# Antibody variants against a Streptomyces anti-sigma factor antagonist

Target, an anti-sigma factor antagonist from Streptomyces: MPSHTERTVGDTTVLELHGEIDIRTEPALSARLDALTAAPGADLVVDLRPMSFIDCAGLRVLCRARNRVEARQGRLRLVTDSAGFRRMLRHTNLTDAFELHARLTDALGCAGPAMSGRSAGS

Starting antibody Fv, numbered sequentially along each chain: VH: EVQLVESGGGLVQPGRSLRLSCAASGFTSGNPWMNWVRQAPGKGLEWVSGIMPFLGEISYADSVQGRFTISRDNGKNSLYLQMNSLRAEDTALYFCAKAPFGRGTFFVLGVWGQGTMVTVSS VL: QSELTQPRSVSGSPGQSVTISCTGSSSNVVFVLSVHWYQQHPGKAPKLLISGTSDRPSGVPDRFSGSKSGNTASLTISGLQAEDEADYYCQSFDVDKETLVFGTGTDVTVL

Backbone model:
């Protein structure tokens, strides 16, 4: 089985992660995410529910995609209901880095955040 | 409130090295996008280098690539710029600047230090 | 390198409106993204004035407004005051080079 599969729902690309996301499998995922996040305004959902394992290398790939999307005014959502994944985010100081949804339908139906008008600050 | 204080500027001869520091205080969370921006006397702003949040991806302006190295010490909330092979055209006031924490503010430079002056002269 | 072009100077009398343009080159996809504006008084650090093309941070007077149309962003200062005399810079992100880009800067003079 490939480490990821991809489909389109409306204007949103849904990328499903399968199996183990580690140093052996992450290069292909990283290349695909770089391509999917290259254009301004990319609309992307990454569904983590089918994966069985993700390590620090996999998490770095997701953070890179997040940074690329933010720089290009796109939208990245992760789908997971894993308490273990949320705990990993806390331990790596990434609690606020991602827009998380427990269900794919929530991720696809949720309106994007308004363009931020926040002051510099915190 | 977040404050940035630069230090390490001074008068140096061409071909020599200098290391700038930026101490950050008042950080609440995250690994914000940190940047160096310089301004030659009487000239405009020029972005020099930046280090991305979370994973610390690094980028440089073409004019300094291969000569300058940005780094960060998260334990000390400090950003550094190692400047090697300095040239007269590197003479400038060097600012440390950061993006505010949060989504949609990734490449906004909301907090600036007061700058440290680097003069490269015989 | 990528460049955002601004007029070198703009002037106006107290109470007038002035507009500063910021135009990206055609070889650069800079203006698909938001444009930010900074104010810099002499001898001071730059200060964020407008983020996200049109959003004013807390503490910035409402006489400052921003907009974007096509490949040009604009900063408008209505009701010009003496304290508005400063340099103004636009800034965006070059998606091809993955680098920050500042505009050439505009000196605003209050007559």
């Amino acid at each position: 089985m490939p480490s990821h599969t991809e489909r389109t729902v409306g204007d949103t690309t849904v990328l499903e992660l399968h199996g183990e996301i580690d140093i052996r499998t992450e290069p292909a995922l990283s290349a695909r995410l770089d391509a999917l996040t290259a254009a301004p305004g990319a609309d992307l959902v990454v569904d983590l529910r089918p994966m069985s394992f993700i390590d620090c290398a996999g998490l770095r790939v997701l953070c890179r995609a997040r940074n690329r999307v933010e720089a290009r005014q796109g939208r990245l959502r992760l789908v997971t209901d894993s308490a273990g994944f949320r705990r990993m985010l806390r331990h790596t100081n990434l609690t606020d880095a991602f827009e998380l949804h427990a269900r794919l339908t929530d991720a696809l139906g949720c309106a994007g955040p308004a363009m931020s008008g926040r002051s510099a600050g915190s | 409130e977040v404050q940035l204080v630069e230090s390490g500027g001074g008068l140096v001869q061409p071909g020599r090295s200098l290391r700038l520091s930026c101490a950050a205080s008042g950080f609440t969370s995250g690994n914000p996008w940190m940047n160096w921006v310089r301004q030659a006397p009487g000239k405009g702003l020029e972005w020099v280098s930046g280090i991305m949040p979370f994973l610390g991806e690094i980028s440089y302006a073409d004019s300094v690539q291969g000569r300058f190295t940005i780094s960060r010490d998260n334990g000390k909330n400090s950003l550094y710029l190692q400047m090697n092979s300095l040239r007269a055209e590197d003479t400038a006031l060097y600012f440390c600047a950061k993006a505010p924490f949060g989504r949609g503010t990734f490449f906004v430079l909301g907090v600036w230090g007061q700058g440290t002056m680097v003069t490269v002269s015989s | 390198q990528s460049e955002l072009t601004q007029p070198r100077s703009v002037s106006g009398s107290p109470g007038q409106s002035v507009t500063i343009s910021c135009t990206g080159s055609s070889s650069n996809v800079v203006f698909v993204l938001s444009v930010h504006w900074y104010q810099q008084h002499p001898g001071k650090a730059p200060k964020l004035l407008i983020s996200g093309t049109s959003d004013r941070p807390s503490g910035v007077p409402d006489r400052f407004s921003g907009s974007k149309s096509g490949n040009t962003a604009s900063l408008t200062i209505s009701g010009l005051q003496a304290e508005d005399e400063a340099d103004y810079y636009c800034q965006s992100f070059d998606v091809d080079k993955e680098t920050l880009v500042f505009g050439t800067g505009t000196d605003v003079t209050v007559l």

Nothing here has been assayed, and all structures and effects on binding are a model's predictions.

## Light-chain CDR-L1 and CDR-L2

Trial 1 swaps light-chain Leu33 to Ser and gives a far better predicted binder than the start. Leucine rests against target Arg72 and Gln73. Serine still touches Gln73, but also hydrogen-bonds to the target backbone from Glu70 through Gln73, where a helix ends. A small hydroxyl group probably suits these exposed backbone groups better than a hydrocarbon does. This variant becomes the reference, the running best on which further swaps are made.

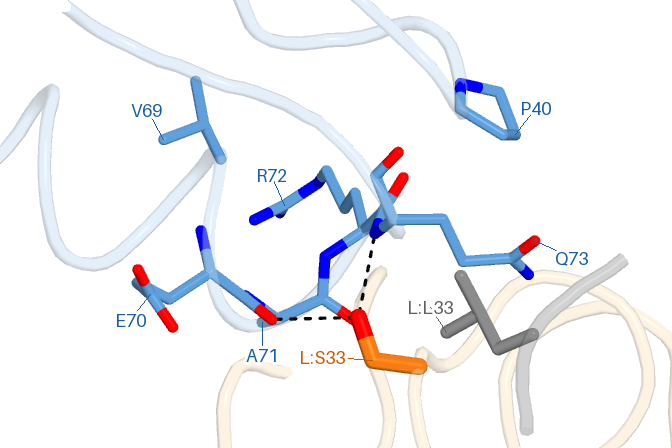
Light-chain Leu33 to Ser with target Pro40 and Val69 through Gln73, showing the old side chain in gray, the new one in orange and target residues in blue. In every panel, a dashed line is a polar contact in that particular model; the text goes by what most predictions agree on, which may be fewer bonds.

Trial 2, light-chain Asp55 to Asn, leaves predicted binding about the same. Neither side chain keeps in contact with the target, so this CDR-L2 charge seems to matter little. The reference keeps Asp.

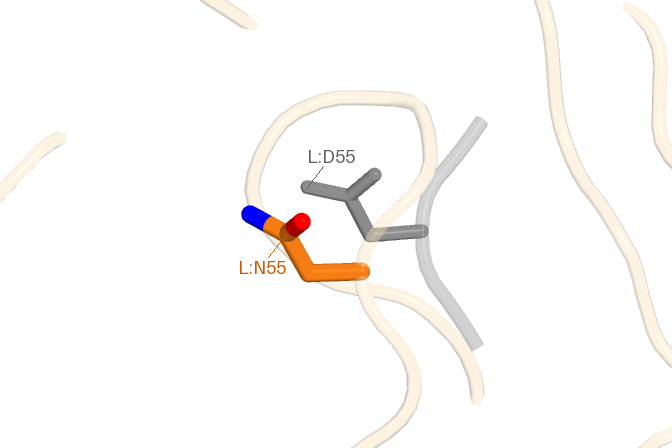
Light-chain Asp55 to Asn, with no target residue near enough to draw.

In trial 3, light-chain Val29 to Asp is predicted to strengthen binding. Neither residue engages the target steadily, so the effect looks indirect. The pose shifts, bringing heavy-chain Phe107 against target Asn67 and Glu70 and light-chain Val32 against target Pro40, while heavy-chain Glu57 loses its salt bridge to target Arg64. The swap joins the reference.

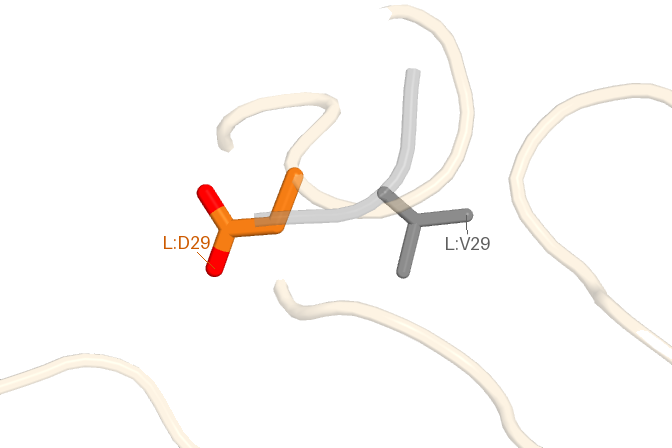
Light-chain Val29 to Asp, with the old binder laid onto the new pose and no target residue in range.

## Heavy-chain loops and their light-chain neighbors

Trial 4 changes heavy-chain Pro53 to Ile and yields a much poorer predicted binder. Proline only grazes target Arg66 and Asn67, and isoleucine makes no lasting contact. The pose moves, and neighboring heavy-chain Phe54 trades target Arg66 and Asp96 for Leu59 and Thr92. Proline's rigid ring may serve mainly to shape CDR-H2, and it stays.

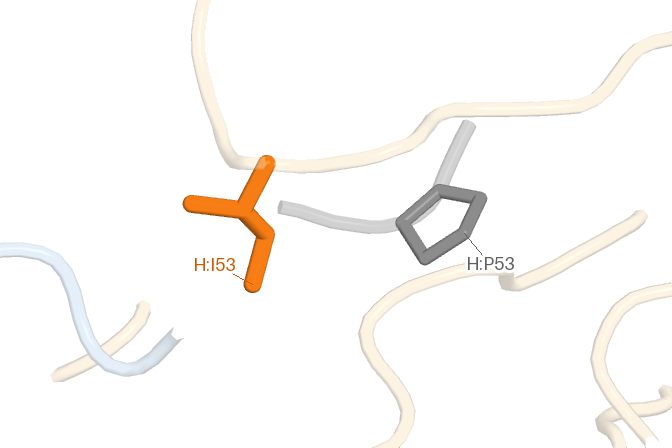
Heavy-chain Pro53 to Ile, with the old binder overlaid on the new pose and no target residue close enough to show.

In trial 5, heavy-chain Phe107 to Ile is predicted to weaken binding sharply. The phenyl ring in CDR-H3 lies across target Asn67, Glu70 and Ala71, on the face of a helix. The isoleucine variant cannot be placed reliably, so its contacts are unknown, though a branched side chain may cover that face less well. The reference is unchanged.

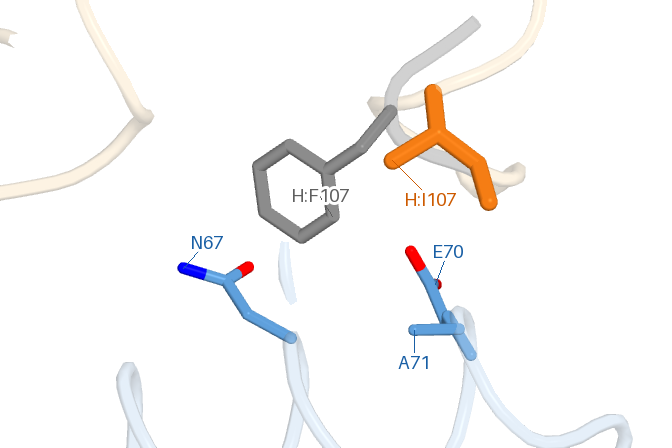
Heavy-chain Phe107 to Ile, with target Asn67, Glu70 and Ala71.

Trial 6 pairs light-chain Phe31 to Val with light-chain Thr53 to Asn, and the result is a better predicted binder. Locally little changes: valine brushes target Pro40 as phenylalanine does, and asparagine preserves threonine's hydrogen bonding to target Gln73. Elsewhere, the backbones of heavy-chain Thr105 and Phe106 gain hydrogen bonds to target Glu70, and light-chain Val32 reaches target Arg72. These gains may explain the result, but neither swap can be credited alone. Both enter the reference.

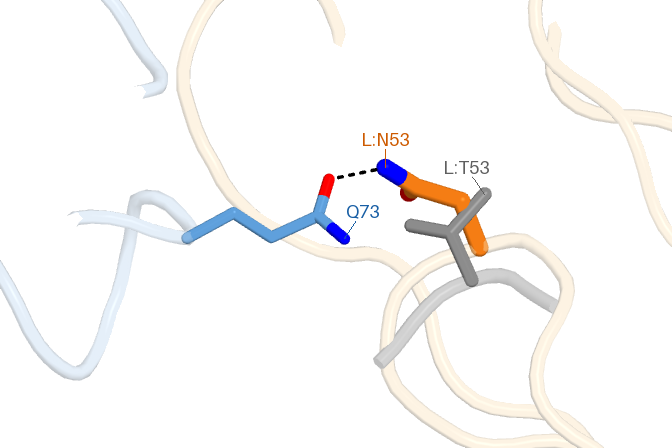
Light-chain Thr53 to Asn, with target Gln73.

Trial 7 combines heavy-chain Phe107 to Val with light-chain Ser34 to Asn and gives a far poorer predicted binder. Valine holds none of the ring's contacts with the helix. Asparagine leans on target Gln73 but lacks serine's backbone-to-backbone hydrogen bond with target Ala71, and the pose shifts. Trial 5 makes the missing ring a likely cause, although either swap could contribute. Neither is kept.

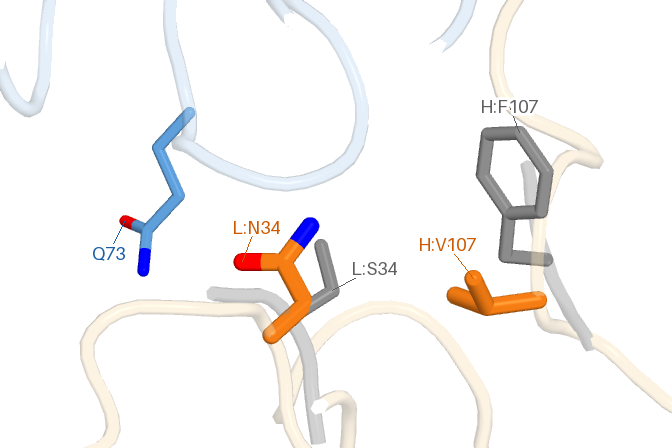
Light-chain Ser34 to Asn and heavy-chain Phe107 to Val, with target Gln73 and the old binder laid onto the new pose.

In trial 8, heavy-chain Asn31 to Asp is predicted to weaken binding greatly. Both versions of this CDR-H1 residue just skim target Asn93, so the local contacts do not explain the drop. Farther off, heavy-chain Thr105 and Phe106 lose their hold on target Glu70. Asn stays in the reference.

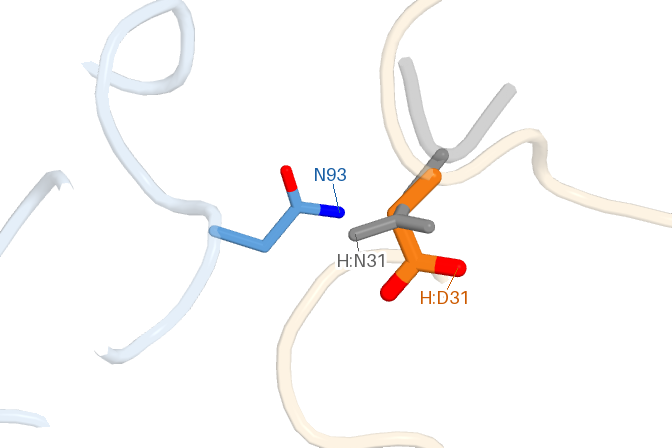
Heavy-chain Asn31 to Asp, with target Asn93.

Trial 9, heavy-chain Phe54 to Val, produces a poorer predicted binder. Phenylalanine spans target Arg66, Leu94, Asp96 and Ala97. In a shifted pose, valine retains most of this patch and adds target Cys63 but misses Asp96, while heavy-chain Phe106 loses its hydrogen bond to target Glu70. The smaller side chain probably fills the space between the target's helix and loop less fully. Phe is retained.

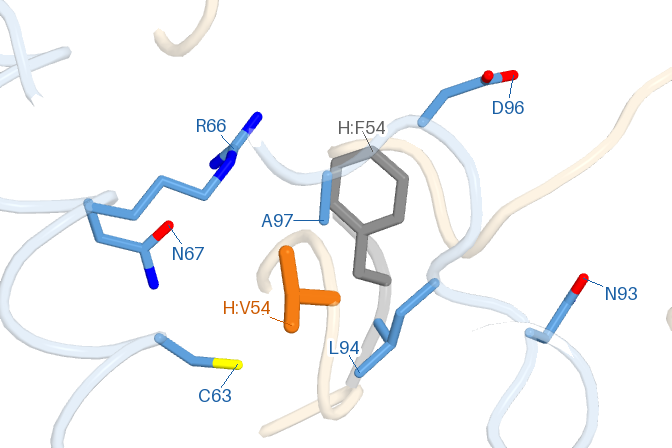
Heavy-chain Phe54 to Val, with target Cys63, Arg66, Leu94, Asp96 and Ala97 among the residues drawn.

Trial 10 swaps heavy-chain Phe106 to Pro and light-chain Val30 to Gly, which together are predicted to weaken binding. Phenylalanine lies against target Glu70 and hydrogen-bonds to it through its backbone. Proline hardly reaches it, and the bond from heavy-chain Thr105 also disappears. Proline's constrained backbone, with no amide hydrogen, may be responsible. Light-chain position 30 has no stable contact either way, but glycine could loosen its loop. Both swaps are dropped.

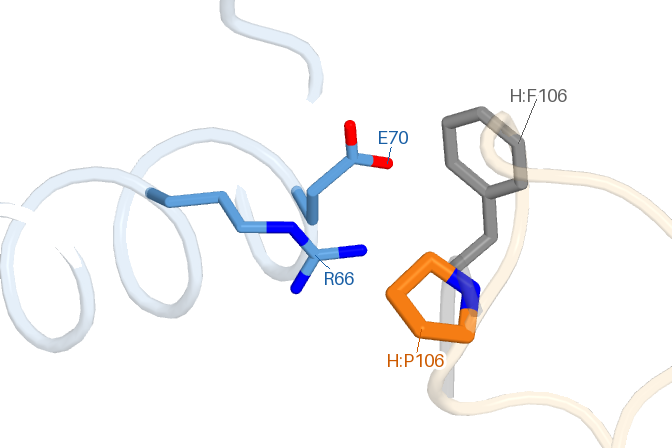
Heavy-chain Phe106 to Pro, with target Arg66 and Glu70 and the old binder overlaid on the new pose.

## Loops around the target helix and its end

Trial 11 changes light-chain Asp96 to His, giving a much poorer predicted binder. This CDR-L3 aspartate forms salt bridges with target Arg64, Arg68 and Arg72, whereas histidine finds no steady partner. The pose shifts, and the CDR-H3 backbone bonds to target Glu70 go too. A mostly neutral ring probably cannot replace a negative charge amid these arginines. The reference keeps Asp.

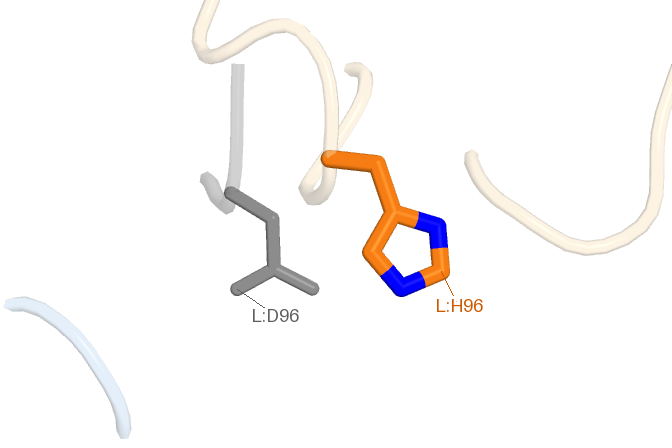
Light-chain Asp96 to His, with the old binder laid onto the new pose and no target residue near enough to draw.

In trial 12, heavy-chain Asn31 to Leu and heavy-chain Phe106 to His are together predicted to weaken binding severely. Leucine, like asparagine, only grazes target Asn93. Histidine makes glancing contact with target Glu70 and loses the backbone hydrogen bond. Since histidine has an amide hydrogen, that bond may also depend on how the loop is seated. The two swaps cannot be separated, and neither is carried forward.

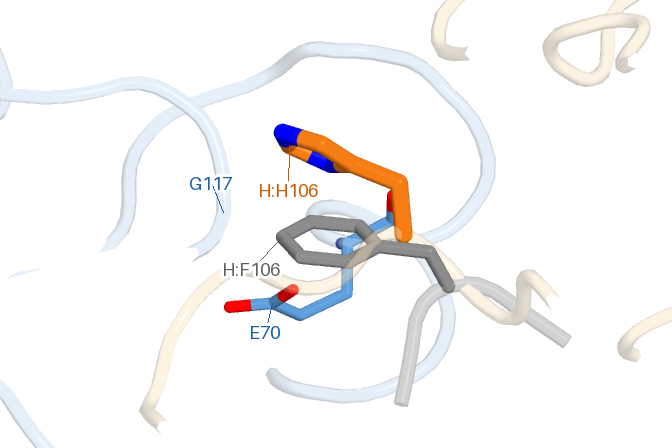
Heavy-chain Phe106 to His, with target Glu70 and Gly117.

Trial 13, light-chain Gly52 to Arg, makes little difference to predicted binding. The backbone hydrogen bond to target Gln73 survives, and arginine also settles against that residue. There seems to be room for a long side chain but no clear benefit, and Gly remains.

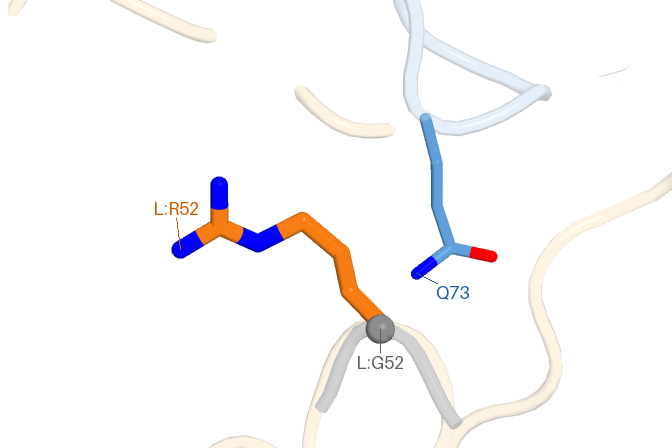
Light-chain Gly52 to Arg, with target Gln73.

## Heavy-chain CDR-H3 and CDR-H2

Trial 14 swaps heavy-chain Phe107 to Leu and gives a far poorer predicted binder. Leucine reaches target Glu70 and Ala71 but not Asn67. Light-chain Val95 also leaves target Asn67 and Ala71, and heavy-chain Phe106 loses its bond to target Glu70. A new salt bridge from heavy-chain Glu57 to target Arg60 does not compensate. Together with trials 5 and 7, this suggests that the site needs a broad, flat ring as well as hydrophobicity. Phe stays.

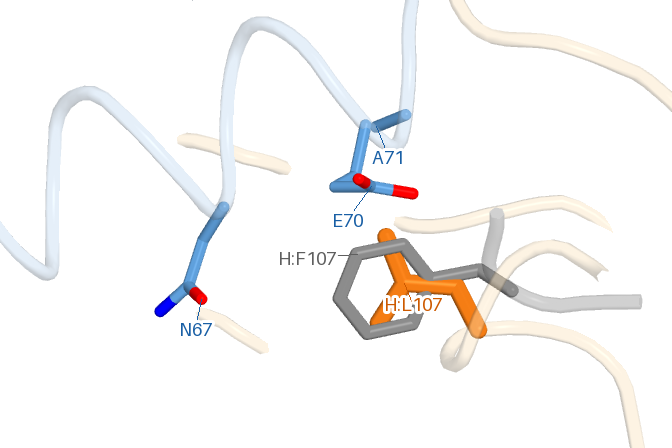
Heavy-chain Phe107 to Leu, with target Asn67, Glu70 and Ala71.

In trial 15, heavy-chain Phe54 to Ile is predicted to weaken binding greatly. Isoleucine keeps target Leu94 and Ala97 but loses Arg66 and Asp96, and CDR-H3 loses its backbone bonds to target Glu70. As with valine, a branched side chain appears to lack the ring's reach. Valine's continued contact with target Arg66 may be why it costs less. The reference is unchanged.

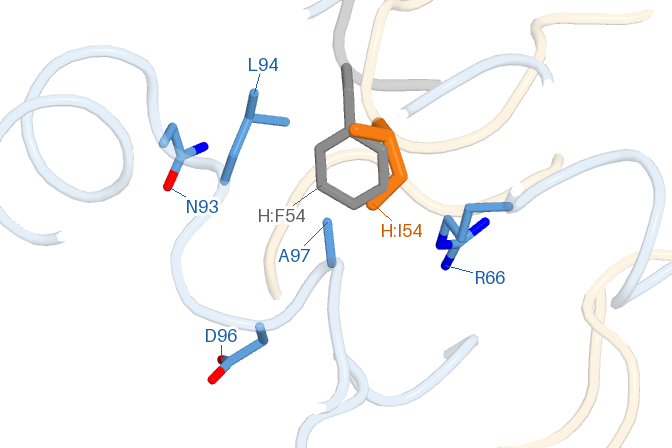
Heavy-chain Phe54 to Ile, with target Arg66, Asn93, Leu94, Asp96 and Ala97.

Trial 16, heavy-chain Pro53 to Asp, yields a much poorer predicted binder. Aspartate replaces proline's faint contacts with a hydrogen bond to target Asn93. However, the pose shifts, heavy-chain Phe54 loses target Asp96, and heavy-chain Leu55 loses target Cys63. Hydrophobic and charged replacements both disturb the neighbors, which supports a shaping role for proline. The swap is not kept.

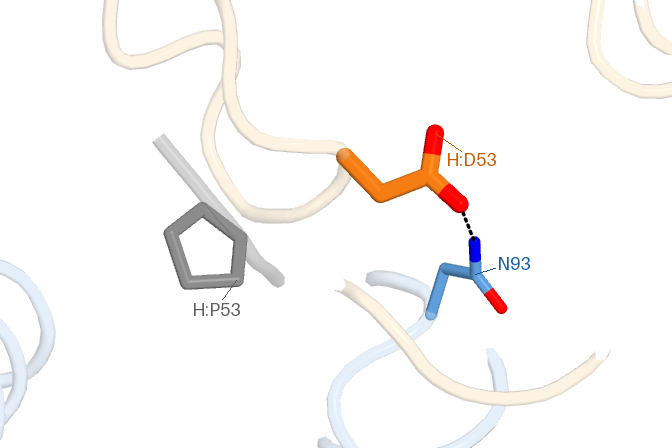
Heavy-chain Pro53 to Asp, with target Asn93 and the old binder overlaid on the new pose.

## The whole interface

The best design is the reference from trial 6, a far better predicted binder than the start. Its swaps are all in the light chain: Val29 to Asp, Phe31 to Val, Leu33 to Ser and Thr53 to Asn.

Final sequences: VH: EVQLVESGGGLVQPGRSLRLSCAASGFTSGNPWMNWVRQAPGKGLEWVSGIMPFLGEISYADSVQGRFTISRDNGKNSLYLQMNSLRAEDTALYFCAKAPFGRGTFFVLGVWGQGTMVTVSS VL: QSELTQPRSVSGSPGQSVTISCTGSSSNDVVVSSVHWYQQHPGKAPKLLISGNSDRPSGVPDRFSGSKSGNTASLTISGLQAEDEADYYCQSFDVDKETLVFGTGTDVTVL

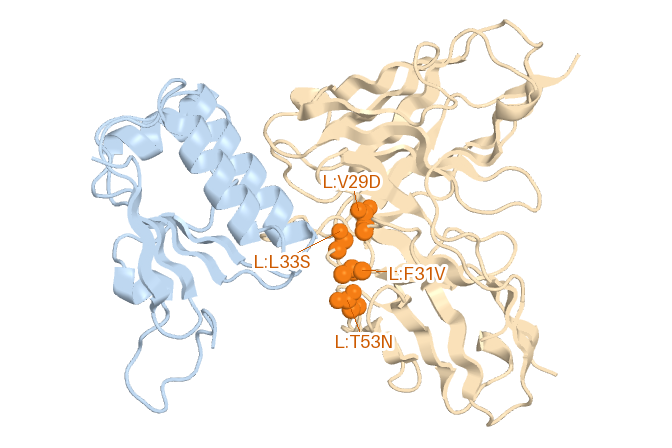
The final complex, with the target in pale blue, the binder in pale orange and side chains that differ from the start as orange spheres.

The predictions favor a binder that covers the target helix from Arg60 to Ala71 and the loops beside it. They prefer phenyl rings at heavy-chain 107, across target Asn67, Glu70 and Ala71, and at heavy-chain 54, between target Arg66 and the Leu94 loop. Light-chain 96 is best as an acid facing target Arg64, Arg68 and Arg72, and heavy-chain Thr105 and Phe106 are best placed with their backbones bonding to target Glu70.

At the end of the helix, the predictions favor a small polar residue at light-chain 33, with CDR-L2 hydrogen-bonding to target Gln73. They also favor light-chain Asp29 and heavy-chain Asn31 and Pro53, despite little or no direct contact. They argue against trading the anchoring rings for aliphatic side chains, removing the acid from the arginine patch, or assuming that a residue with little contact is free to change.